Side-chain substitutions in a minibinder against an AbrB family regulator

The target was an AbrB family transcriptional regulator from Thermoprotei, possibly a single domain of the full protein. Its site combined a strand available for backbone pairing, a neighboring helix with exposed nonpolar side chains, and a patch of sheet alongside. The binder was a minibinder of 74 residues. All structures and effects described here were computational, so each verdict came from a prediction and none from an assay.

Target sequence: MKIREIVKVDSKGRITIPLVIREALDIREGMNVLLIADTSKKEVIVSPISQEAQLLEIEFEMEDRPGALAEVVSELARQGVDMIITRCTALKRGETAECLVVADVSKSTITTEKELEKLLNRLEPIRMVKVRSFQKSL

Starting binder sequence: SEEEVLEEARAVLRAWGFDDVDPLSFNDDDDDDDDDDDEEVYVRARLRNARGEEAYLKIERYGGSYEITIYRRR

A model of the two together, with the target as the first chain:
């Protein structure tokens, strides 16, 4: 089932998430949401997050072969890294893929950008990795 | 290829503990009656594992290549 609503952006750049959508997604007052903008597609994903989340953004390039992505995500899962969004696009078909992972490391033994970069750089399919923390705006 | 992209998505979902991924198919017989008018969506699926976690899979064509997006929810 799809819920479709048209809303106006006000003079301060705000929108109100309609009640029917908030109820369907269990979005409540005081919750934080993650906004992920894709400027090439001109779309935004809204995803609720917990207040204790410690979010890291993982950007990496890897071999574009069957099973390569699964190797990377399995290692992250083994370390307790909770991947909220994984998005991979073939950078050059059959050669490399570029991936972006938004991860919550609040329950992981690996909690810093440098530790996570070291872990991932040991994996065979990894060609390049960069990890950043999310910047809080406001 | 389409089959390679779908199998890659299955492998990731299996690694995350989602076992019932074999029914996924690239053929979505839904003729874009949903809200994806401007995008080429090849697969859209929702999965749940025994731990009660959910995953949402979307495979789209993007700039001449395939893009796999997987959302995970505990």
């Amino acid at each position: 089932m799809k819920i479709r609503e048209i809303v106006k952006v006000d003079s301060k750049g705000r929108i109100t998430i309609p009640l029917v959508i908030r109820e369907a997604l269990d979005i409540r007052e005081g919750m934080n949401v993650l906004l992920i903008a894709d400027t090439s597609k001109k779309e935004v994903i809204v995803s609720p997050i917990s207040q204790e989340a410690q979010l890291l953004e993982i950007e990496f390039e890897m071999e574009d072969r069957p099973g390569a992505l699964a190797e990377v995500v399995s290692e992250l899962a083994r370390q307790g890294v909770d991947m909220i969004i994984t998005r991979c696009t073939a950078l050059k078909r059959g050669e490399t893929a570029e991936c972006l992972v938004v991860a919550d490391v609040s329950k992981s033994t690996i909690t810093t950008e440098k530790e996570l970069e070291k872990l991932l750089n040991r994996l065979e399919p990894i060609r390049m990795v960069k990890v950043r923390s999310f910047q809080k705006s406001l | 290829s389409e089959e390679e992209v779908l199998e890659e998505a299955r492998a990731v979902l299996r690694a995350w503990g989602f076992d019932d991924v074999d029914p996924l198919s690239f053929n979505d017989d839904d003729d874009d009656d949903d809200d994806d008018d401007d995008e080429e969506v090849y697969v859209r699926a929702r999965l749940r594992n025994a731990r009660g976690e959910e995953a949402y899979l979307k495979i789209e064509r993007y700039g001449g290549s395939y893009e796999i997006t997987i959302y995970r929810r505990r």

In the starting model, the binder's third strand ran along the target strand spanning D82 to L91, while its first helix lay against the target's G67, L69, A70, V73 and M83. Each step was compared with the reference, the best design up to that point. Substitutions always refer to binder residues.

Step 1 combined E8→F and T69→V. In the first helix, E8 had hydrogen-bonded to the backbone of the target's G67 and L69, and in the third strand, T69 had hydrogen-bonded to the target's R87. After these substitutions, the binder was predicted to bind more loosely, and the reference stayed. The variant could not be placed on the target with confidence. Neither new side chain could make its predecessor's hydrogen bonds, but the cost could not be divided between them.

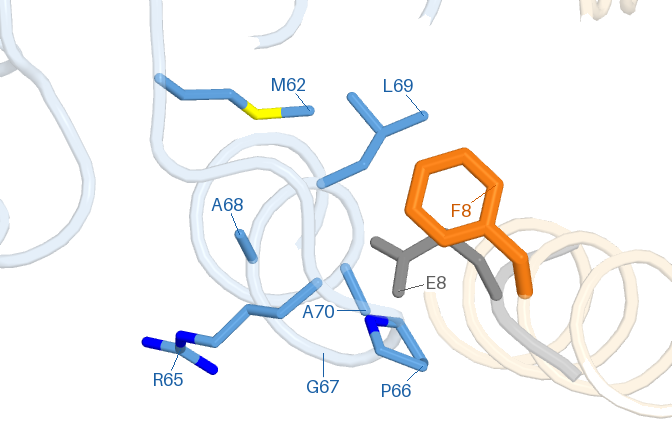
E8→F near the target's G67, L69 and A70, with the old side chain in gray, the new one in orange and target residues in blue. In every panel, a dashed line is a polar contact in that particular model; a bond that most other predictions lack is treated as absent in the text.

Step 2 made S65→I at the start of the third strand, where serine had hydrogen-bonded to the backbone of the target's A90. The substitution seemed not to matter for predicted binding and was not kept. No reliable arrangement of the complex emerged, so this said little about the value of the serine hydroxyl.

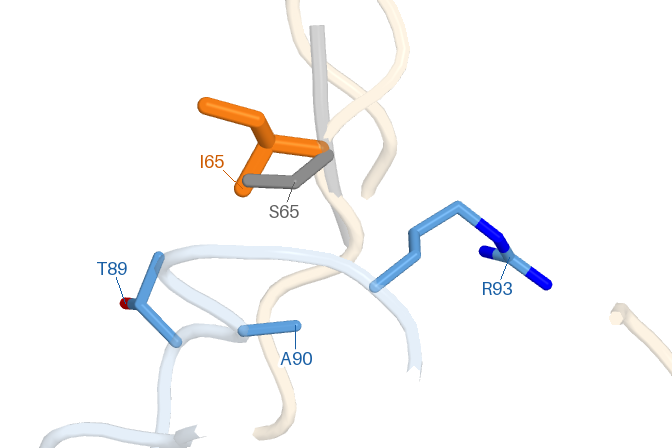
S65→I near the target's T89, A90 and R93.

Step 3 made V12→W in the first helix, where valine had nestled against the target's L69, A70 and V73. With tryptophan introduced, the complex was predicted to be weaker, and valine stayed. The binder's position was uncertain, but a plausible reading was that the large indole ring did not fit between two closely packed helices.

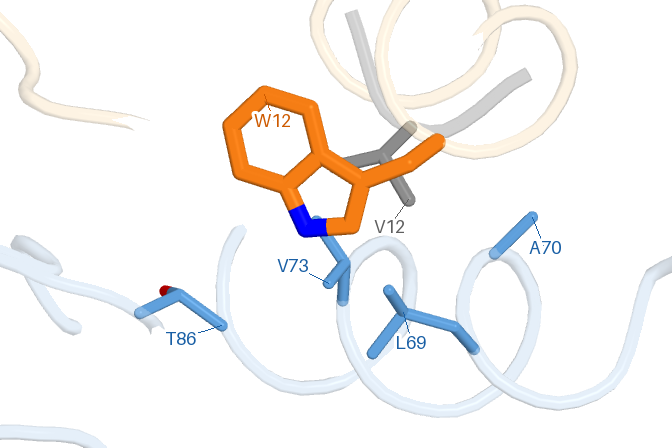
V12→W beside the target's L69, A70, V73 and T86.

Step 4 paired I68→Y with I70→L. These third-strand isoleucines had made backbone hydrogen bonds with the target's C88 and T86, respectively. Taken together, the substitutions appeared to disfavor binding in the prediction and were dropped. There was no dependable model to inspect. Side chains that branch at the beta carbon, as isoleucine does, suit strands well, so replacing both may have unsettled the pairing or the packing beside it.

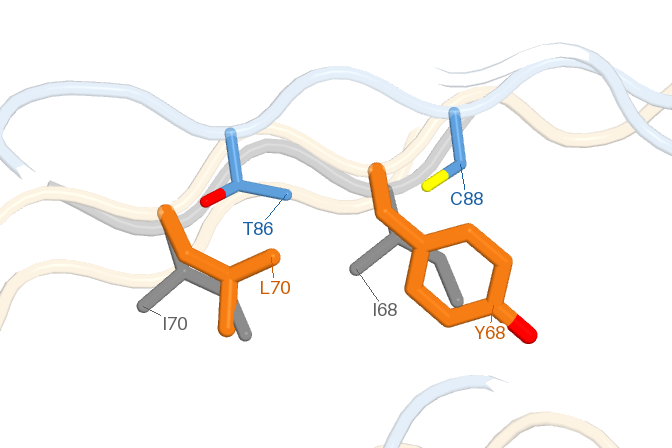
I68→Y and I70→L opposite the target's C88 and T86.

Step 5 combined D35→E, in an acidic loop with no lasting target contact at that position, and E67→V in the third strand. E67 had rested against the target's R87 and T89 and hydrogen-bonded to the latter. The computed binding outlook was neutral, and the reference was unchanged. Valine cannot make that hydrogen bond, but with the complex poorly defined, the result did not establish that the bond was dispensable.

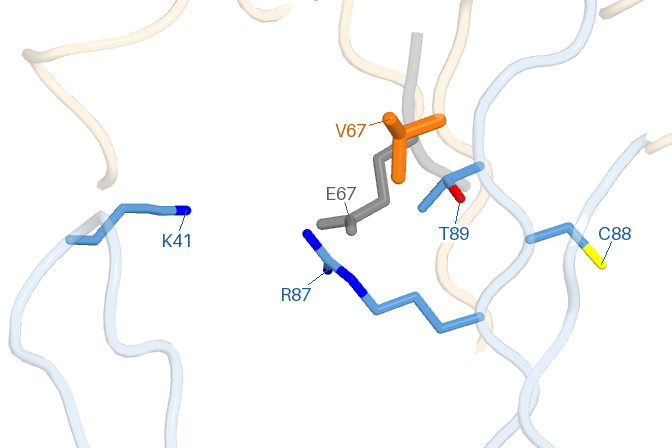
E67→V near the target's K41, R87 and T89.

Step 6 combined W16→L and G64→D. In the first helix, W16 had packed against the target's V73 and M83, while G64, in the loop before the third strand, had only grazed the target's R93. The predicted effect on binding was strongly favorable, and this variant became the reference. L16 kept both nonpolar partners, and the new aspartate made no consistent target contact. The smaller leucine may have let the helix settle more snugly, or aspartate may have shaped the loop. Neither substitution was tested alone.

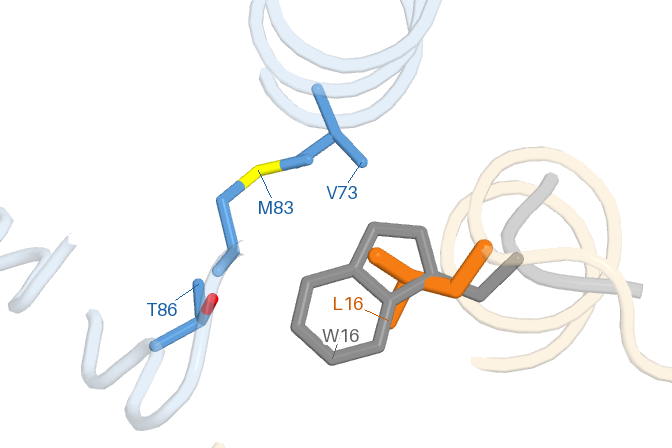
W16→L beside the target's V73, M83 and T86.

Step 7 made E8→D. In the new reference, E8 had packed against the target's G67 and L69 and hydrogen-bonded to the backbone of both and of A70. After the substitution, the binder was expected to bind about as before, so glutamate stayed. The shorter aspartate kept only the bond to G67 and sat near the like charge of the target's D64. Carboxylates suit the free backbone NH groups at the start of a helix, and a partial cap of this kind was apparently enough.

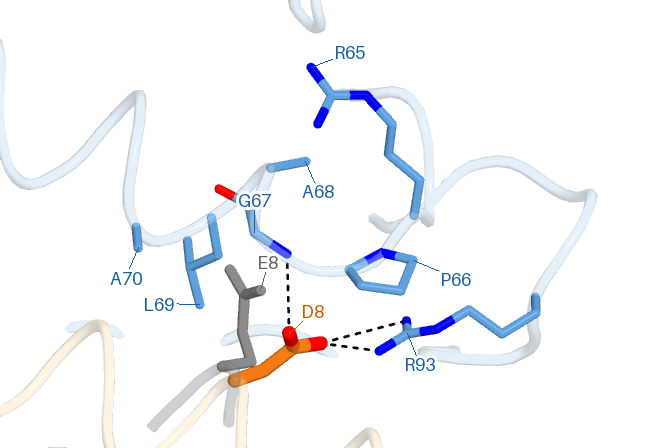
E8→D near the target's G67, A68, L69 and A70.

Step 8 combined E39→R and Y66→R. In the first strand, E39 had brushed the target's K41, and in the third, Y66 had paired through its backbone with the target's A90. The substitutions seemed to help predicted binding, and both entered the reference. R66 preserved the backbone pairing, while R39 had no persistent partner on the target, so the contacts did not explain the gain. Extra positive charge might have offset the binder's very acidic loop, but neither arginine could be credited separately.

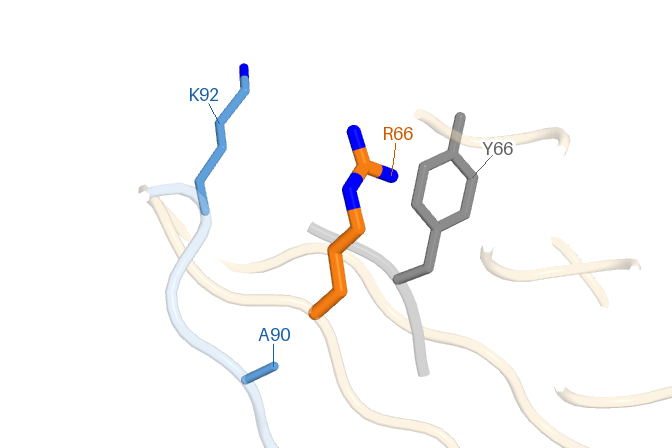
Y66→R near the target's A90 and K92.

Step 9 made Y71→I in the third strand. Tyrosine had packed against the target's I36 and I85 and hydrogen-bonded to its R87. When isoleucine was introduced, the modelled complex was weaker, and the variant was set aside. Only the packing against I85 remained. The shorter side chain probably could not span this nonpolar patch, and it had no hydroxyl to offer the arginine.

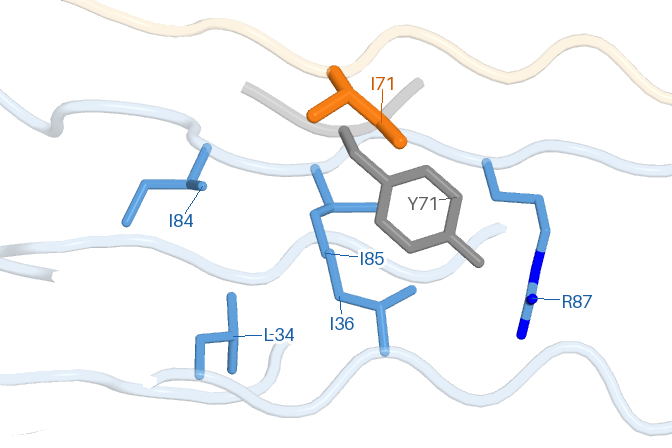
Y71→I among the target's L34, I36, I85 and R87.

Step 10 made D38→V at the end of the acidic loop, where aspartate had no regular contact with the target. Taken on its own, the substitution appeared to disfavor predicted binding and was not kept. Valine made no regular contact either, leaving the loss unexplained at the interface. An indirect effect on the loop's shape was possible.

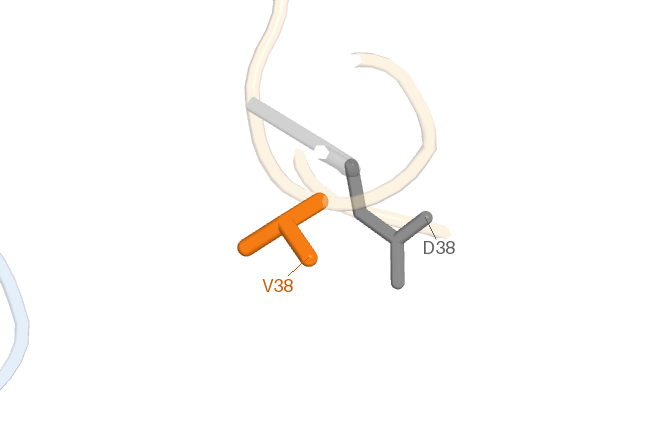
D38→V, with the old binder laid onto the new pose and no target residue close enough to be drawn.

Step 11 combined R66→P and R72→E in the third strand. R66 had paired with the backbone of the target's A90. R72 had formed a salt bridge with the target's D82 and hydrogen bonds to the backbone of its M83 and I84. The predicted binding outlook was strongly negative, and both were rejected. No trustworthy complex was obtained, but chemistry suggested two causes. Proline lacks the backbone NH used in strand pairing, and glutamate would have faced D82 with a like charge. Either could have been responsible.

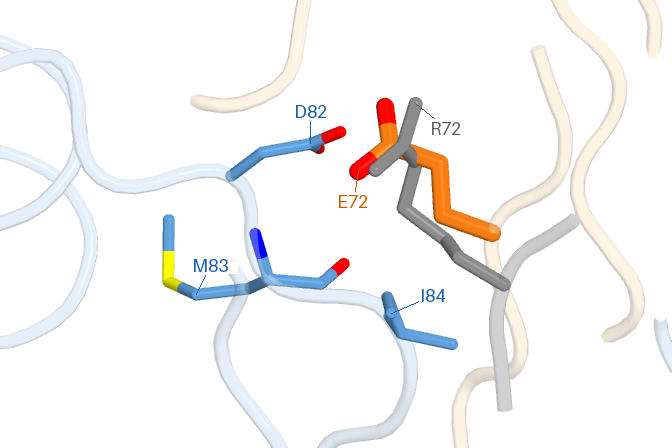
R72→E near the target's D82, M83 and I84.

Step 12 made Y71→M, again replacing the tyrosine that touched the target's I36, I85 and R87. The computed effect on binding was detrimental, so tyrosine stayed. Methionine packed against the target's I45 and I85 but lost I36 and the hydrogen bond to R87, and the binder's K58 came near the like charge of the target's K41. As with isoleucine, a greasy side chain seemed a poor stand-in for a broad ring with a polar tip.

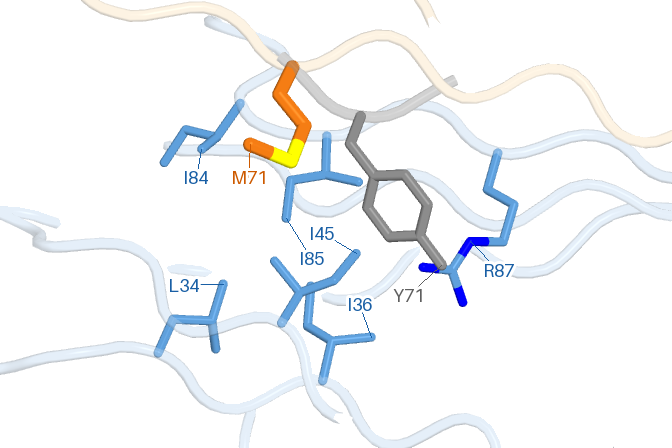
Y71→M among the target's I36, I45, I85 and R87.

Step 13 combined E8→H and I70→Y. E8 had capped the target helix at G67, L69 and A70, and I70 had paired with the backbone of the target's T86. After these substitutions, the binder was predicted to bind far more loosely, and the reference stood. The model gave no firm placement. Histidine lacked the negative charge shared by glutamate and the tolerated aspartate, while tyrosine may have crowded the paired strands. Their separate effects remained unknown.

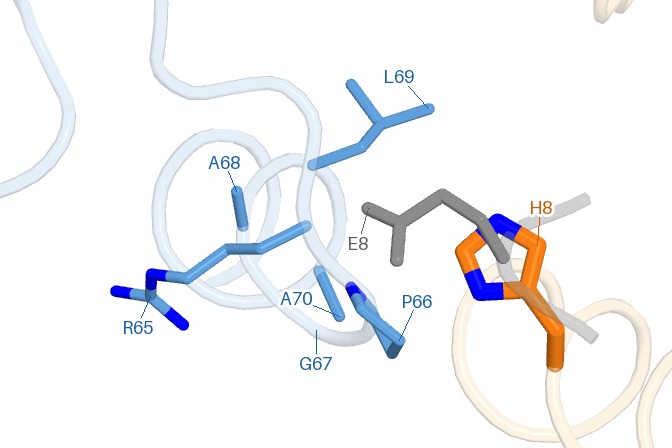
E8→H near the target's G67, A68, L69 and A70.

Step 14 combined A11→E in the first helix with R44→A in the first strand. A11 had lightly touched the target's A70, and R44 had skimmed its T39 and S40. The pair seemed to hurt predicted binding and was discarded. E11 gained a hydrogen bond to the backbone of the target's G67, A44 had no stable target contact, and the binder's R66 gained a salt bridge with the target's D64. Added polar contacts thus did not guarantee a gain. Perhaps E11 competed with the binder's E8 for the same helix end, or R44 had supported the binder's fold.

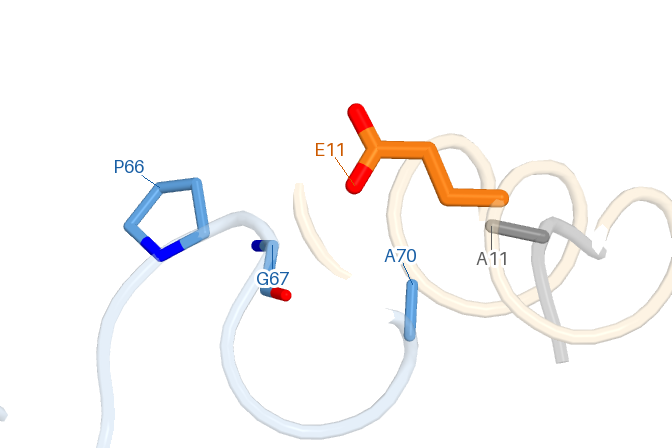
A11→E near the target's P66, G67 and A70.

Step 15 made R72→K, replacing the arginine that bridged to the target's D82 and bonded to the backbone of its M83 and I84. With lysine introduced, the complex was predicted to be tighter, and this became the reference. K72 retained the salt bridge and the pairing with I84 but lost the bond to M83. The contacts offered no clear reason for the gain, though the slimmer cation may have fitted this end of the strand more easily.

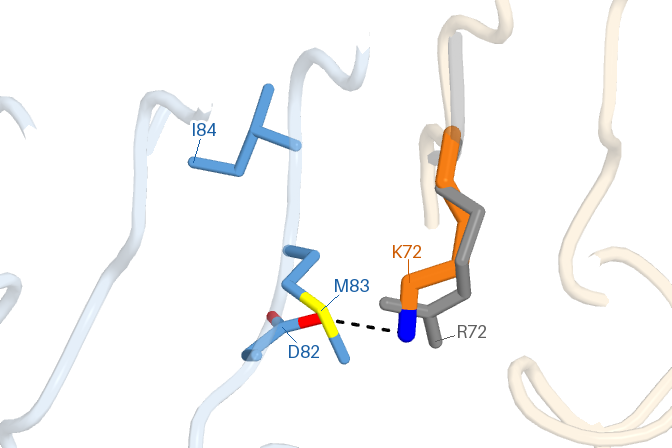
R72→K beside the target's D82, M83 and I84.

Step 16 tried S65→I on this reference, where serine made only glancing contact with the target's T89, A90 and L91. Taken on its own, the substitution appeared to disfavor binding in the model, and serine stayed. Isoleucine packed against the target's L91, so the loss was not evident from the contacts. It may have strained the adjoining turn, a cost that the poorly defined complex of step 2 could have hidden.

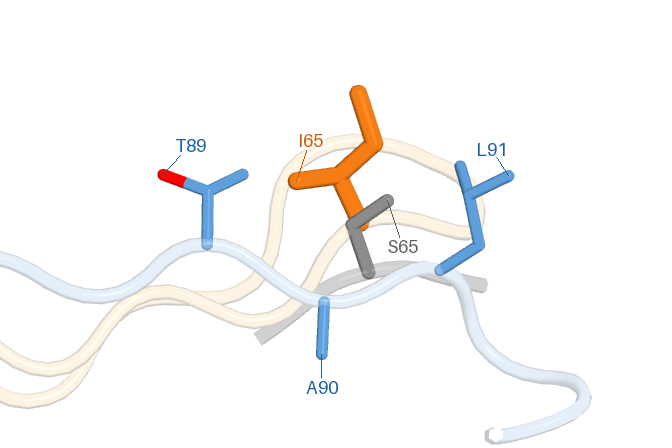
S65→I near the target's T89, A90 and L91, with the old binder laid onto the new pose.

Step 17 combined two loop substitutions, S25→K and D32→E. S25 had no sustained target contact, and D32 had just reached the target's T39. The predicted binding outlook was neutral, and neither was adopted. Neither new residue engaged the target consistently. The binder's E8 lost its hydrogen bonds to the target's G67 and L69, which suggested, as step 7 had, that the full set of capping bonds was not essential.

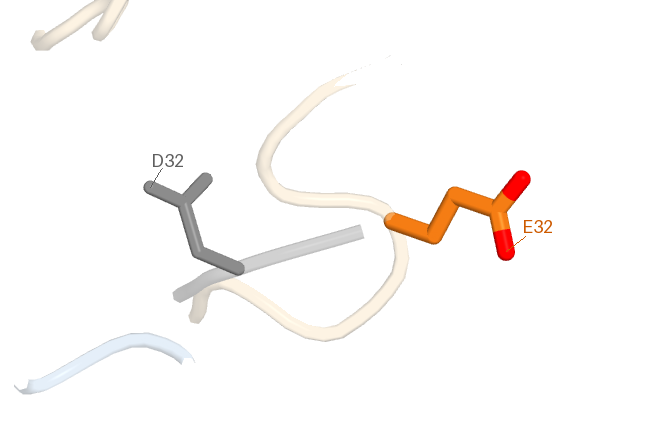
D32→E, with the old binder laid onto the new pose and no target residue near enough to be drawn.

Step 18 made E3→R near the start of the first helix, where glutamate had no steady partner on the target. The computed effect on binding was neutral, and the reference was retained. Arginine found no partner either, so the charge reversal probably lay too far from the interface to matter.

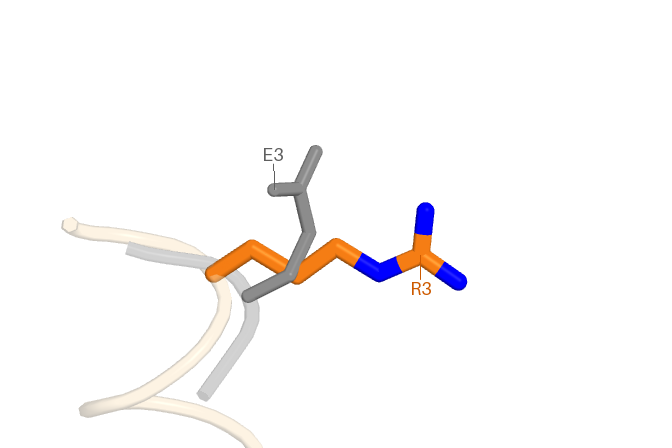
E3→R, with no target residue close enough to be drawn.

Step 19 combined S65→I and Y71→I. S65 had grazed the target's T89, A90 and L91, while Y71 had packed against its L34, I36 and I85 and hydrogen-bonded to its R87. After these substitutions, the binder was expected to bind more loosely, and both were dropped. I65 still only grazed its neighbors, and I71 packed against just the target's I45. The binder's R74 lost its salt bridge with the target's D82, and the binder's E67 came near the like charge of the target's D38. The result agreed with the losses predicted for each substitution alone in steps 9 and 16.

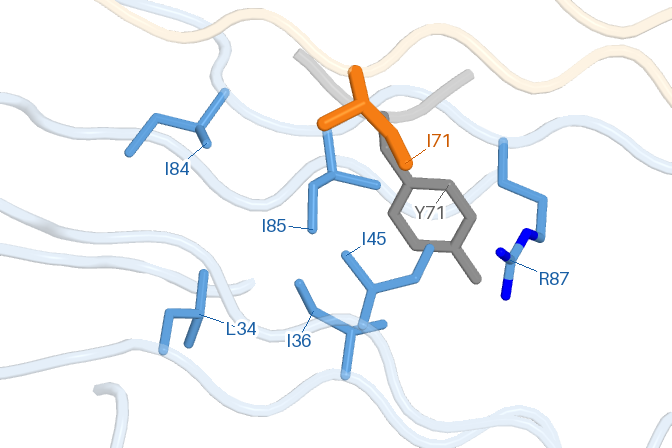
Y71→I among the target's L34, I36, I45, I85 and R87.

The best design overall was the reference from step 15, carrying W16→L, E39→R, G64→D, Y66→R and R72→K. It was predicted to bind far better than the starting design, and its interface was modelled with confidence.

Final binder sequence: SEEEVLEEARAVLRALGFDDVDPLSFNDDDDDDDDDDDREVYVRARLRNARGEEAYLKIERYGDSREITIYKRR

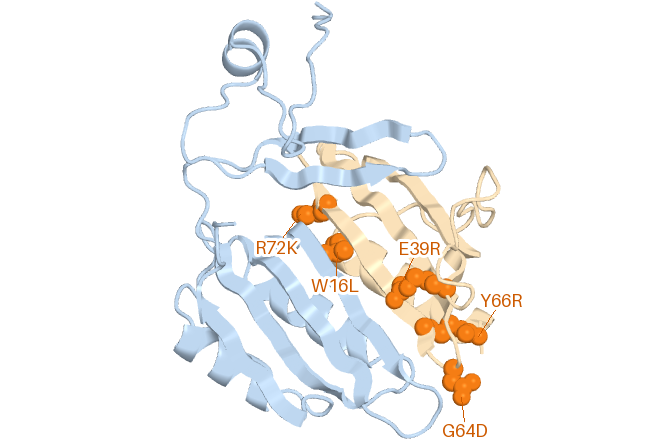
The whole final complex, with the target in pale blue, the binder in pale orange and the side chains that differ from the start as orange spheres.

The predictions favored a binder built around strand pairing, with its R66, I68, I70 and K72 bonded to the backbone of the target's A90, C88, T86 and I84. In the final model, the binder's D64 extended this pairing to the target's K92, and its E67 and T69 hydrogen-bonded to the target's T89 and R87. Binder position 71 did best with tyrosine, whose ring covered the target's L34, I36 and I85 while bonding to R87. The target's D82 was matched by positive charge from the binder's K72 and R74, with lysine preferred over arginine at 72.

Against the target's helix, the predictions favored an acidic cap at binder position 8 and modest nonpolar side chains at 12, 15 and 16, packing around the target's V73. They argued against tryptophan at binder position 12, valine at 38, isoleucine at 65, and isoleucine or methionine at 71. On the less direct evidence of paired substitutions, they also discouraged aromatic rings at 8, 68 and 70, proline within the pairing strand, and a negative charge facing the target's D82.